# Tuning a minibinder against glutamyl-tRNA amidotransferase

The target was a bacterial glutamyl-tRNA amidotransferase, possibly just one domain of it.

Target sequence: MSLQEQISAALKDAMRARDEVKMSTLRLVLTAIKKREKEARSLLEDQEVISVITTQIKQRRESIEQYRQAGREDLAQTEESELQILQGYMPEQVSEEEISNTLDEIIAEVGAASMKDMGTVMKAAMAKLAGKAEGGAINAMVKEKLSS

Starting binder sequence: SSEEKKRLLKLIMELMQRAFKKGKPKFMEELRKIYKFIRYSGVGPDDPEYKEKAKIVEEIKKALS

Predicted starting complex, target first:
């Protein structure tokens, strides 16, 4: 069963359970998927669906920060609940140690020595780690490794 | 478009604050739902549903004036 089919089935289950937060969350994912499919004139593959979900996770983290800085913990808590639902559809996350080892391999493979190689390393890292680790965490770790 | 979407999101946030201060929970909830749609759905100003939501935001703005 494709990830999109899994999400569609989960939306139907949330409707039967009257789970308002989950329904709202999954509807927005499916809307974003349908938008992408219309533009591409084709169905999305699972990796493209993961990309949609990754984008929405990032946007929710940004909204959470904005709400908390505005003193709106009530709205931040709602977004946090939606974020947790989205995370349940992401592939198994790799450990910090596994990220570090992967980055060491990439740095050695491309011959990176300094921050001017940052773009090359990041491109390769995102290709290998997309959906399995957060881009911000990858970015910070690459900076650490190239700065030493 | 990216600038149009940012301006609309900023307006919605301002109106949510006004609706809260004026004790208008129905407007607050409707604005919150529109904010999430504009923010997360991936649709842009060319989409008919975006245009419909933007029109509703303007109607609420007038009602909160």
């Amino acid at each position: 069963m494709s990830l999109q089919e899994q999400i569609s089935a989960a939306l139907k289950d949330a409707m039967r359970a009257r789970d308002e937060v989950k329904m709202s969350t999954l509807r927005l994912v499916l809307t974003a998927i349908k938008k992408r499919e219309k533009e591409a004139r084709s169905l999305l593959e699972d990796q493209e669906v993961i990309s949609v979900i990754t984008t929405q996770i990032k946007q929710r983290r940004e909204s959470i920060e904005q709400y908390r800085q505005a003193g709106r913990e009530d709205l931040a808590q709602t977004e946090e609940s939606e974020l947790q639902i989205l995370q349940g559809y992401m592939p198994e996350q790799v450990s910090e140690e596994e990220i570090s080892n992967t980055l060491d391999e990439i740095i050695a493979e491309v011959g990176a020595a300094s921050m001017k190689d940052m773009g090359t390393v990041m491109k390769a890292a995102m290709a290998k780690l997309a959906g399995k680790a957060e881009g911000g965490a990858i970015n910070a770790m690459v900076k650490e490794k190239l700065s030493s | 478009s990216s600038e149009e979407k940012k301006r609309l999101l900023k307006l919605i946030m301002e109106l949510m604050q006004r609706a809260f201060k004026k004790g208008k929970p129905k407007f607050m909830e409707e604005l919150r739902k529109i904010y999430k749609f504009i923010r997360y759905s991936g649709v842009g100003p060319d989409d008919p549903e975006y245009k419909e939501k933007a029109k509703i935001v303007e109607e609420i703005k007038k009602a909160l004036s």

All structures and binding effects described here were predicted by computation, and none was measured in a lab.

## The end of the binder's second helix

In round 1, the binder mutation Y40→L was predicted to weaken binding severely. The tyrosine had rested against the target's L28, Q59, R60 and E79, with its side chain hydrogen-bonded to S63 and E79 and its backbone to Q56. With leucine, the complex could not be modelled reliably. Leucine is shorter and has no hydroxyl, so it probably could neither fill the site nor satisfy its polar groups.

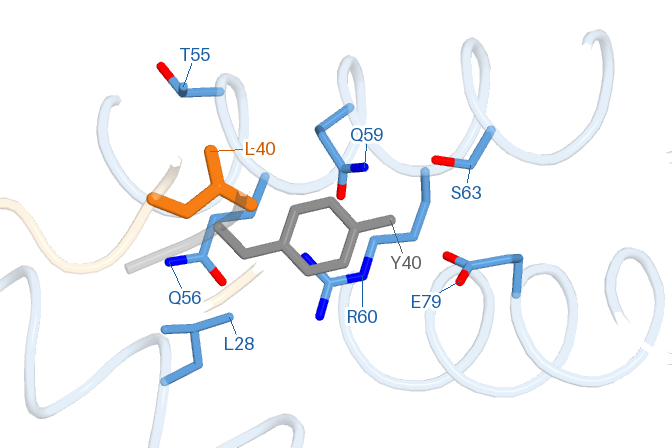
Y40→L near the target's L28, Q56, Q59, R60, S63 and E79, with the old side chain in gray, the new one in orange and target residues in blue. In every panel, a dashed line is a polar contact in that particular model; the discussion ignores those that don't recur across predictions.

Round 2 moved one helical turn back to K36→H, and computed binding went down. The lysine had formed salt bridges with the target's E79 and E82. Histidine hydrogen-bonded to these glutamates and touched the target's L28, but it is usually neutral and probably offered less to an acidic patch. A new salt bridge from the binder's R32 to the target's E82 did not make up the difference.

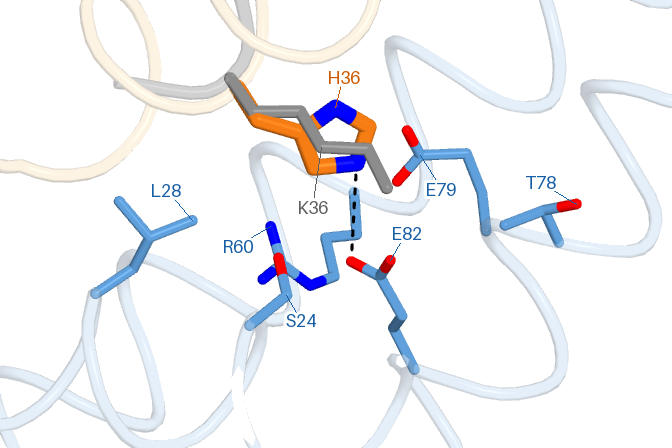
K36→H with the target's S24, L28, R60, E79 and E82.

K36→Y, in round 3, was strongly disfavored by the calculation. No dependable binding arrangement emerged, so there were no new contacts to inspect. Replacing a flexible, positive chain with a bulky neutral ring plausibly removed the attraction to the target's glutamates and crowded the site as well.

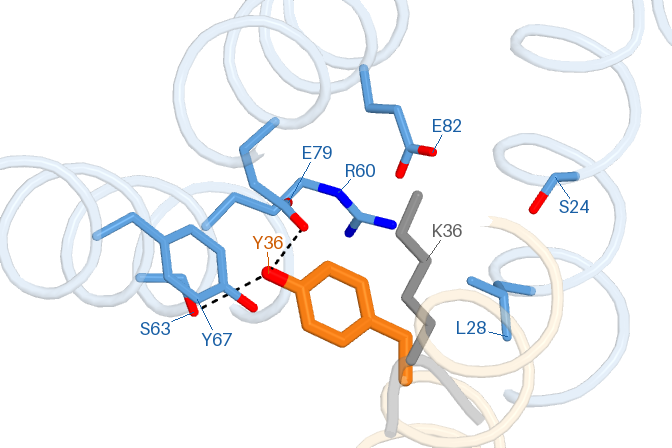
K36→Y among the target's S24, L28, R60, E79 and E82.

The predicted effect of F37→Q in round 4 was about neutral. Phenylalanine had only grazed the target's L28 and T31, and glutamine kept a faint contact with L28, suggesting that this position contributed little. Small gains elsewhere, including a salt bridge from the binder's D47 to the target's K35, brought no clear benefit, and the parent sequence stayed as it was.

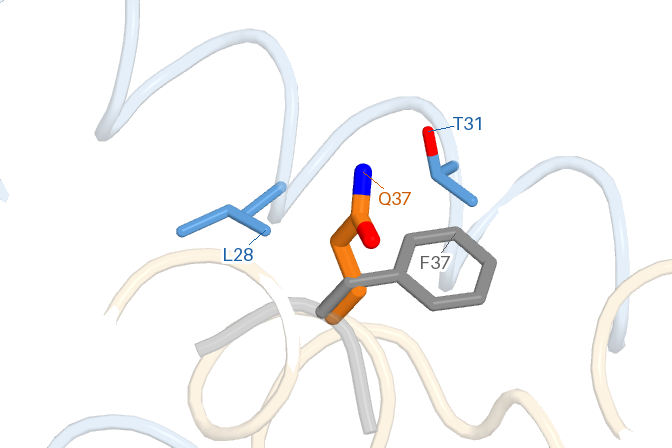
F37→Q beside the target's L28 and T31.

Round 5 tried Y40→R, and computed binding fell steeply. The tyrosine's network of packing and hydrogen bonds gave way to a complex too uncertain to interpret. Arginine can donate hydrogen bonds, but it lacks the aromatic ring and would bring a positive charge near the target's R60. Either difference could have mattered.

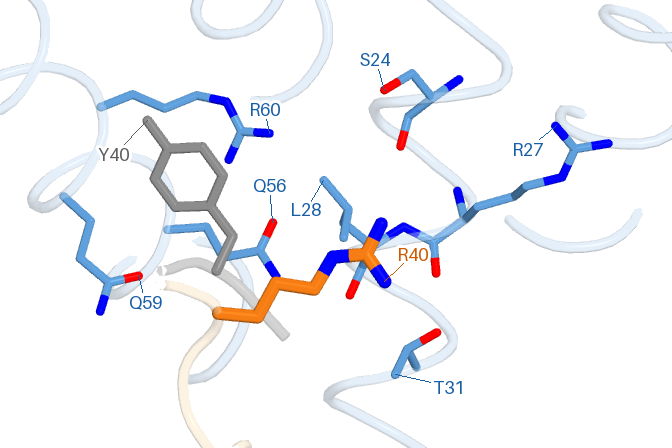
Y40→R, with the variant laid onto the earlier design's pose, near the target's L28, Q56, Q59 and R60.

## The third helix

Round 6 reversed a charge on the binder's third helix with E59→K, which left predicted binding essentially unchanged. Neither side chain made lasting contact with the target, which likely explains the indifference. The parent sequence kept its glutamate.

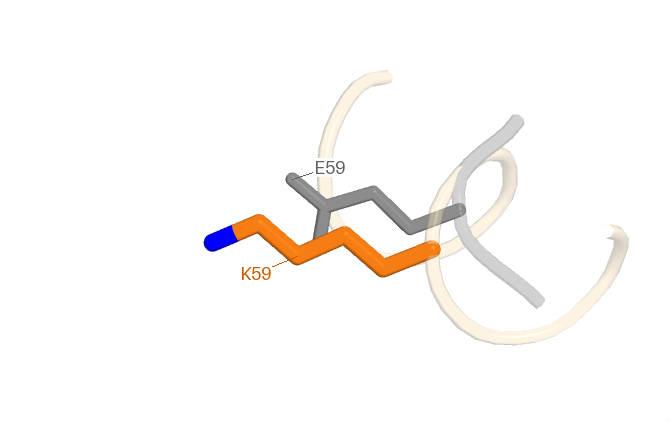
E59→K, with no target residue close enough to be drawn.

## Binder positions 36, 40 and 41

With Y40→W in round 7, the predicted effect was strongly negative. Tryptophan kept an aromatic ring, yet the binder could no longer be placed with confidence. Its larger ring system may not have fitted, and its ring NH was unlikely to reproduce the tyrosine hydroxyl's bonds to the target's S63 and E79. Aromatic character alone was apparently not enough.

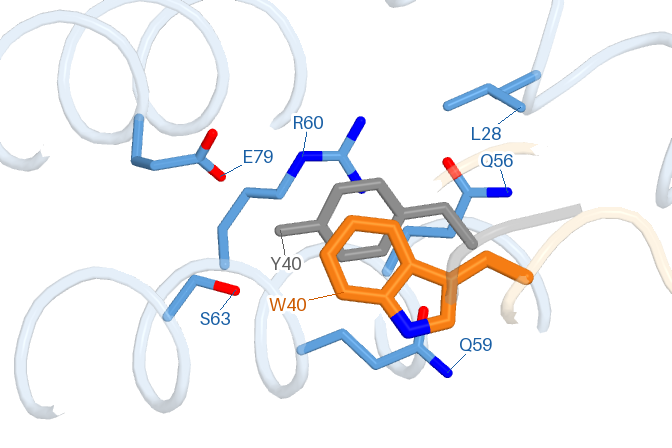
Y40→W among the target's L28, Q59, R60, S63 and E79.

Round 8 made the conservative swap K36→R, which was predicted to weaken binding. Arginine preserved the salt bridges to the target's E79 and E82, hydrogen-bonded to S24 and leaned against L28. However, it also came close to the target's positively charged R60, and repulsion may have outweighed those additions. Together with the histidine and tyrosine results, this suggested that the site suited a side chain that was both positive and slim.

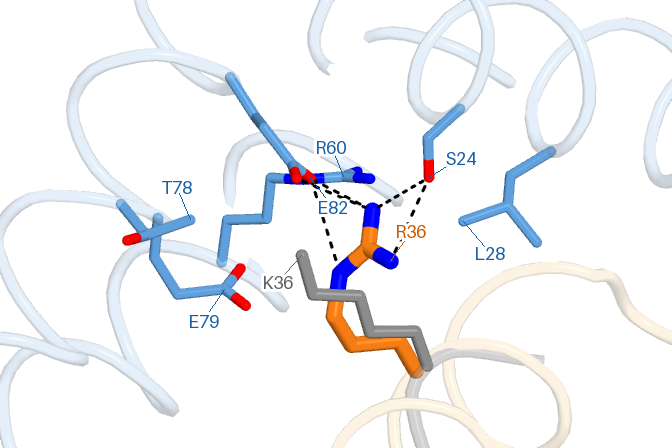
K36→R with the target's S24, L28, R60, E79 and E82.

The calculation heavily disfavored S41→E in round 9. Serine had sat against the target's T31, close enough for its backbone to hydrogen-bond with that of the target's A32. The glutamate variant yielded no trustworthy complex. A long, charged side chain was probably hard to accommodate where the chains approached so closely.

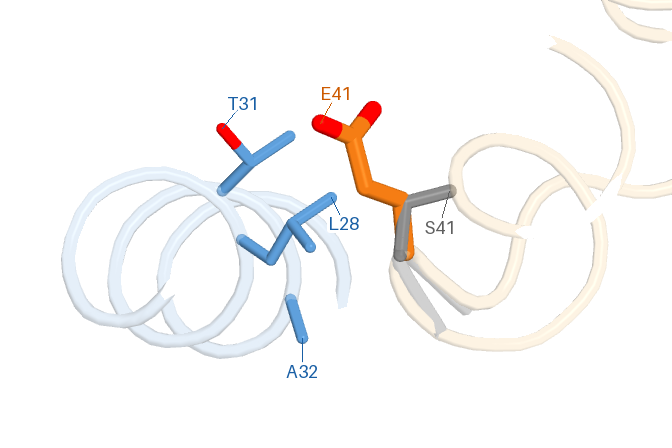
S41→E next to the target's L28, T31 and A32.

## Along the second helix

Round 10 introduced R32→H, and computed binding went up. Arginine had made only glancing contact with the target's L75 and T78, whereas histidine settled against L75, T78 and E79 and hydrogen-bonded to E79. A compact ring with polar nitrogens seemed well matched to a surface where a leucine lay beside a glutamate.

Nearby, the binder's K36 gave up its salt bridge to the target's E79 while still touching it, and the binder's Y40 gained contact with the target's Q56. That particular salt bridge was evidently dispensable in this setting. H32 became part of the parent sequence.

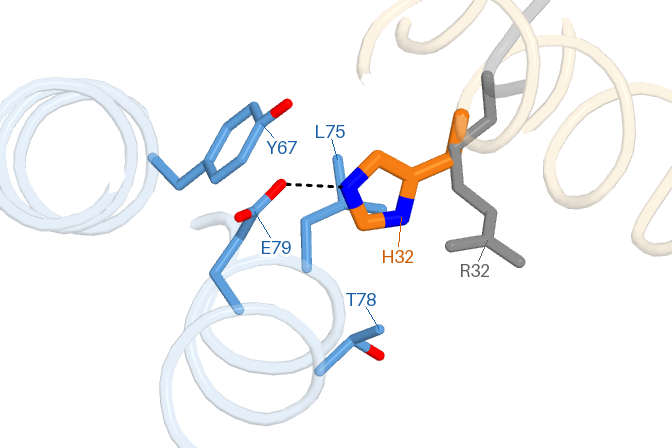
R32→H with the target's Y67, L75, T78 and E79.

For M28→Y in round 11, the predicted effect was negative. In the updated parent sequence, methionine only brushed the target's R72 and D74. Tyrosine added a hydrogen bond to R72, and the binder's K36 recovered its salt bridge to the target's E79. But the binder's M13, F20 and H32 lost their packing with the target's Y67, R72 and T78, respectively. The larger ring may have won its hydrogen bond by nudging its neighbors away.

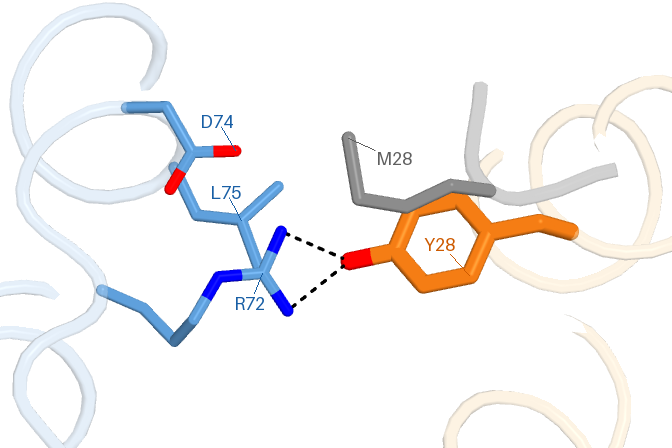
M28→Y beside the target's R72, D74 and L75.

R39→L was predicted to weaken binding in round 12. Arginine had lain along the target's Q59 and formed a salt bridge with E62, while leucine retained only the backbone hydrogen bond to Q59. The binder's H32 also lost its hydrogen bond to the target's E79 and its contact with T78, and the binder's F20 parted from the target's R72. Length and positive charge both appeared useful at position 39.

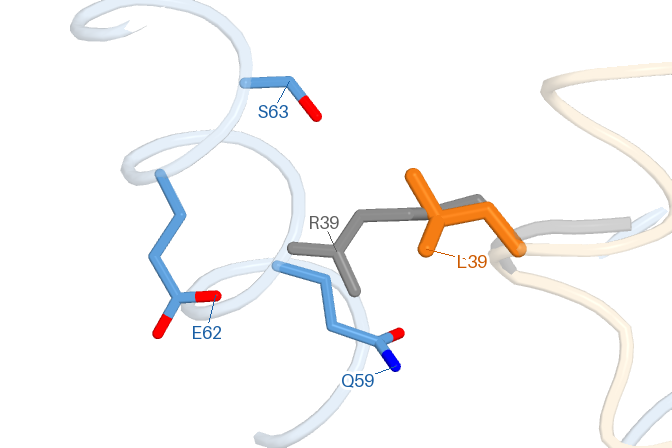
R39→L with the target's Q59, E62 and S63.

In round 13, S41→T was favored by the calculation. Serine had touched the target's T31, and threonine kept that contact while also reaching L28. Its extra methyl group plausibly supplied a little nonpolar packing without the length or charge of the glutamate tried earlier. T41 joined H32 in the parent sequence.

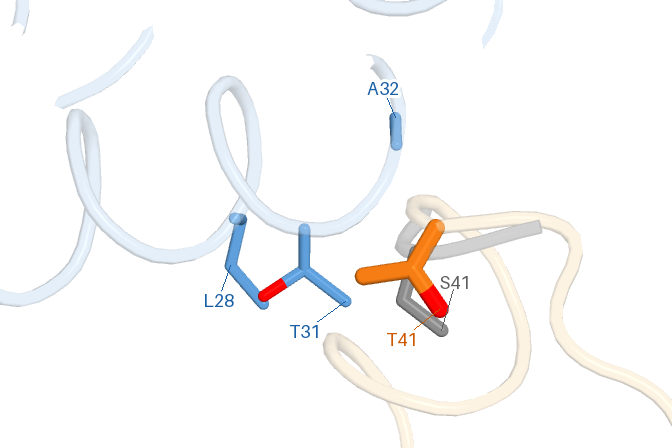
S41→T next to the target's L28, T31 and A32.

Round 14 tested Y40→E, and computed binding dropped sharply. Tyrosine had still been nestled among the target's Q56, Q59, R60 and E79, with hydrogen bonds to S63 and E79, but the glutamate variant had no credible docked structure. Although it might have paired with R60, glutamate would also have faced the like charge of E79. As with every other replacement here, losing the ring and hydroxyl as a unit was the simplest explanation.

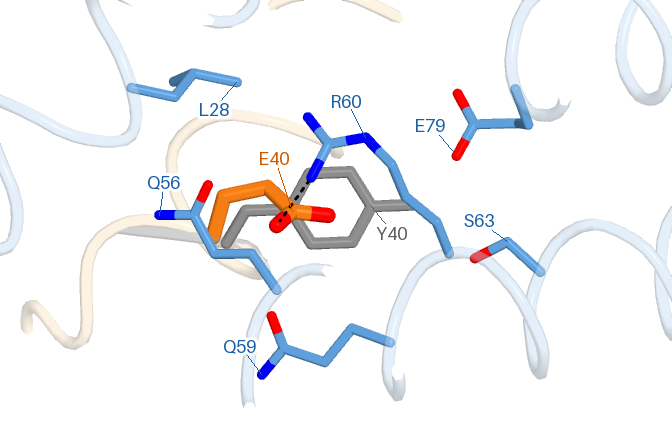
Y40→E among the target's L28, Q56, R60, S63 and E79.

## The first helix and the target's Y67 and R72

M16→E, in round 15, was predicted to strengthen binding. Methionine had merely skimmed the target's Y67 and R72. Glutamate hydrogen-bonded to Y67, lay against Y67 and L75, and made a backbone hydrogen bond to R72. A carboxylate is a good acceptor for a tyrosine hydroxyl, which may have helped hold the first helix in place.

The binder's Q17 also engaged the target's R72, and its Y35 gained a hydrogen bond to the target's S63. These gains seemed to outweigh the packing lost by the binder's M28, K36 and F37. E16 was carried into the parent sequence.

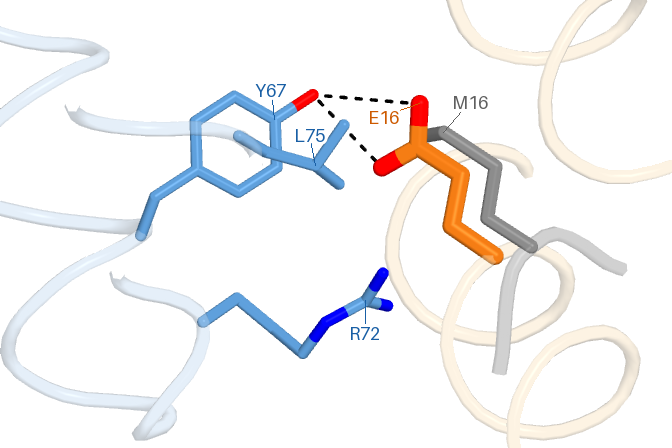
M16→E with the target's Y67, R72 and L75.

Round 16 shortened the neighboring residue with Q17→N, and computed binding hardly moved. Asparagine still touched and hydrogen-bonded to the target's R72, but lacked glutamine's hydrogen bond to the backbone of the target's A70. That bond appeared to add little. The parent sequence retained Q17.

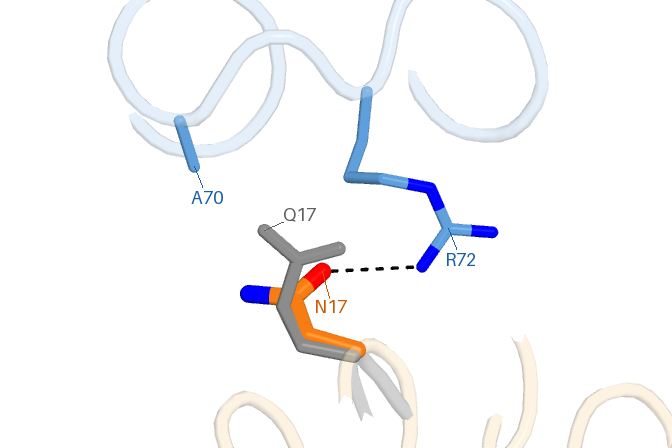
Q17→N near the target's A70 and R72.

## The edge near the target's T31 and K35

The calculation was largely indifferent to F37→Y in round 17. Tyrosine made firmer contact with the target's T31, where phenylalanine had only lightly touched L28 and T31. As with glutamine earlier, this peripheral position seemed tolerant, and the mutation was not kept.

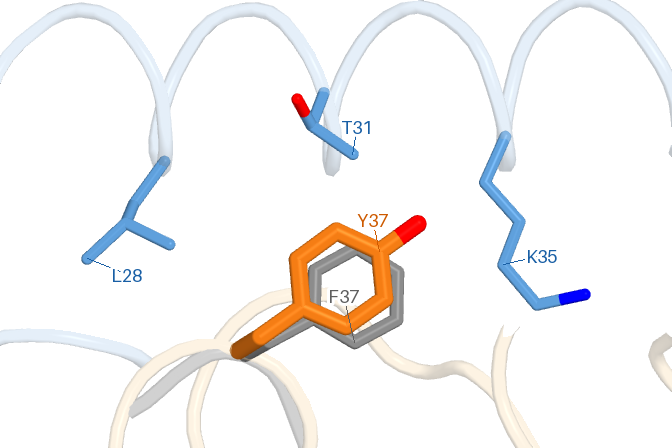
F37→Y beside the target's L28, T31 and K35.

In round 18, D47→M in the binder's loop had no clear predicted effect. Aspartate's salt bridge with the target's K35 was replaced by methionine packing against the same lysine. The binder's G42 gained a backbone hydrogen bond to that lysine, while its V43 lost contact with it. These exchanges may have roughly cancelled, and D47 stayed.

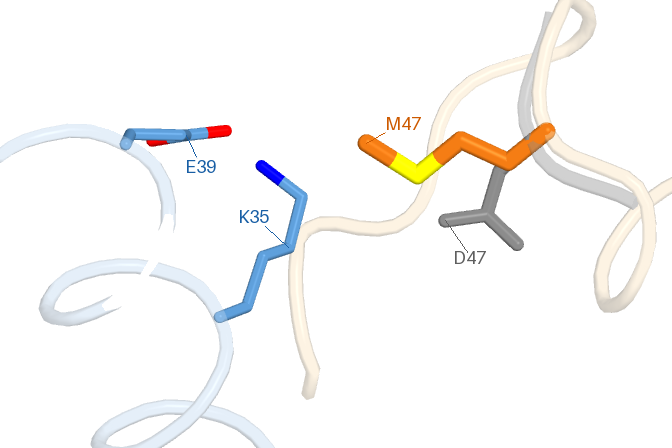
D47→M near the target's K35 and E39.

## Binder position 16

Round 19 trimmed the glutamate with E16→A, and the predicted effect was large and negative. Alanine maintained none of its contacts with the target's Y67, R72 and L75. The binder's M13 also lost touch with Y67, and its Q17 with R72. Renewed contacts from the binder's K36 and F37 did not compensate. This supported the idea that E16 steadied the surrounding stretch of helix, and it remained in the parent sequence.

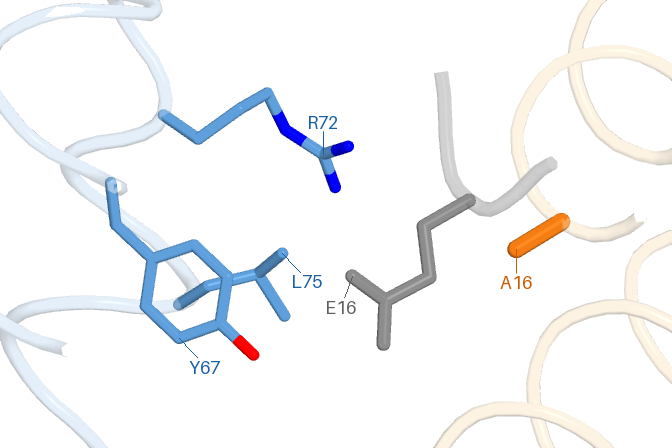
E16→A with the target's Y67, R72 and L75.

## What the target wants from a binder

The best design combined R32→H, S41→T and M16→E. It was predicted to bind far better than the starting sequence, with a confidently modelled interface.

Final binder sequence: SSEEKKRLLKLIMELEQRAFKKGKPKFMEELHKIYKFIRYTGVGPDDPEYKEKAKIVEEIKKALS

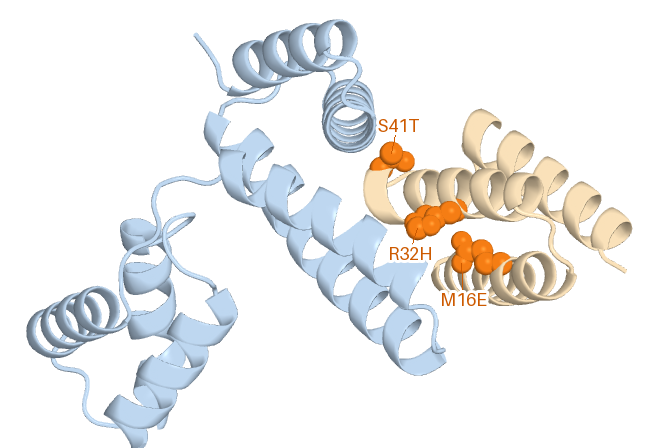
The whole final complex, with the target in pale blue, the binder in pale orange and the side chains that differ from the start as orange spheres.

On the binder's second helix, the predictions favored tyrosine at 40, with its ring among the target's Q56, Q59, R60 and E79 and its hydroxyl bonded to S63 and E79. Around it, they favored lysine at 36 for the target's E82, arginine at 39 for E62, a small threonine at 41 against L28 and T31, and histidine at 32 against Y67, L75 and E79. On the first helix, they favored glutamate at 16 facing the target's Y67, flanked by contacts from the binder's M13, Q17 and F20. Binder positions 17, 37, 47 and 59 tolerated the substitutions tried.

The calculations argued against replacing Y40, even with another aromatic residue, and against rings or arginine at 36, glutamate at 41, leucine at 39, tyrosine at 28 and alanine at 16. Across this interface, they favored side chains that combined close packing with suitable polar partners, since an extra hydrogen bond did not pay off when it came with a nearby like charge or with lost packing.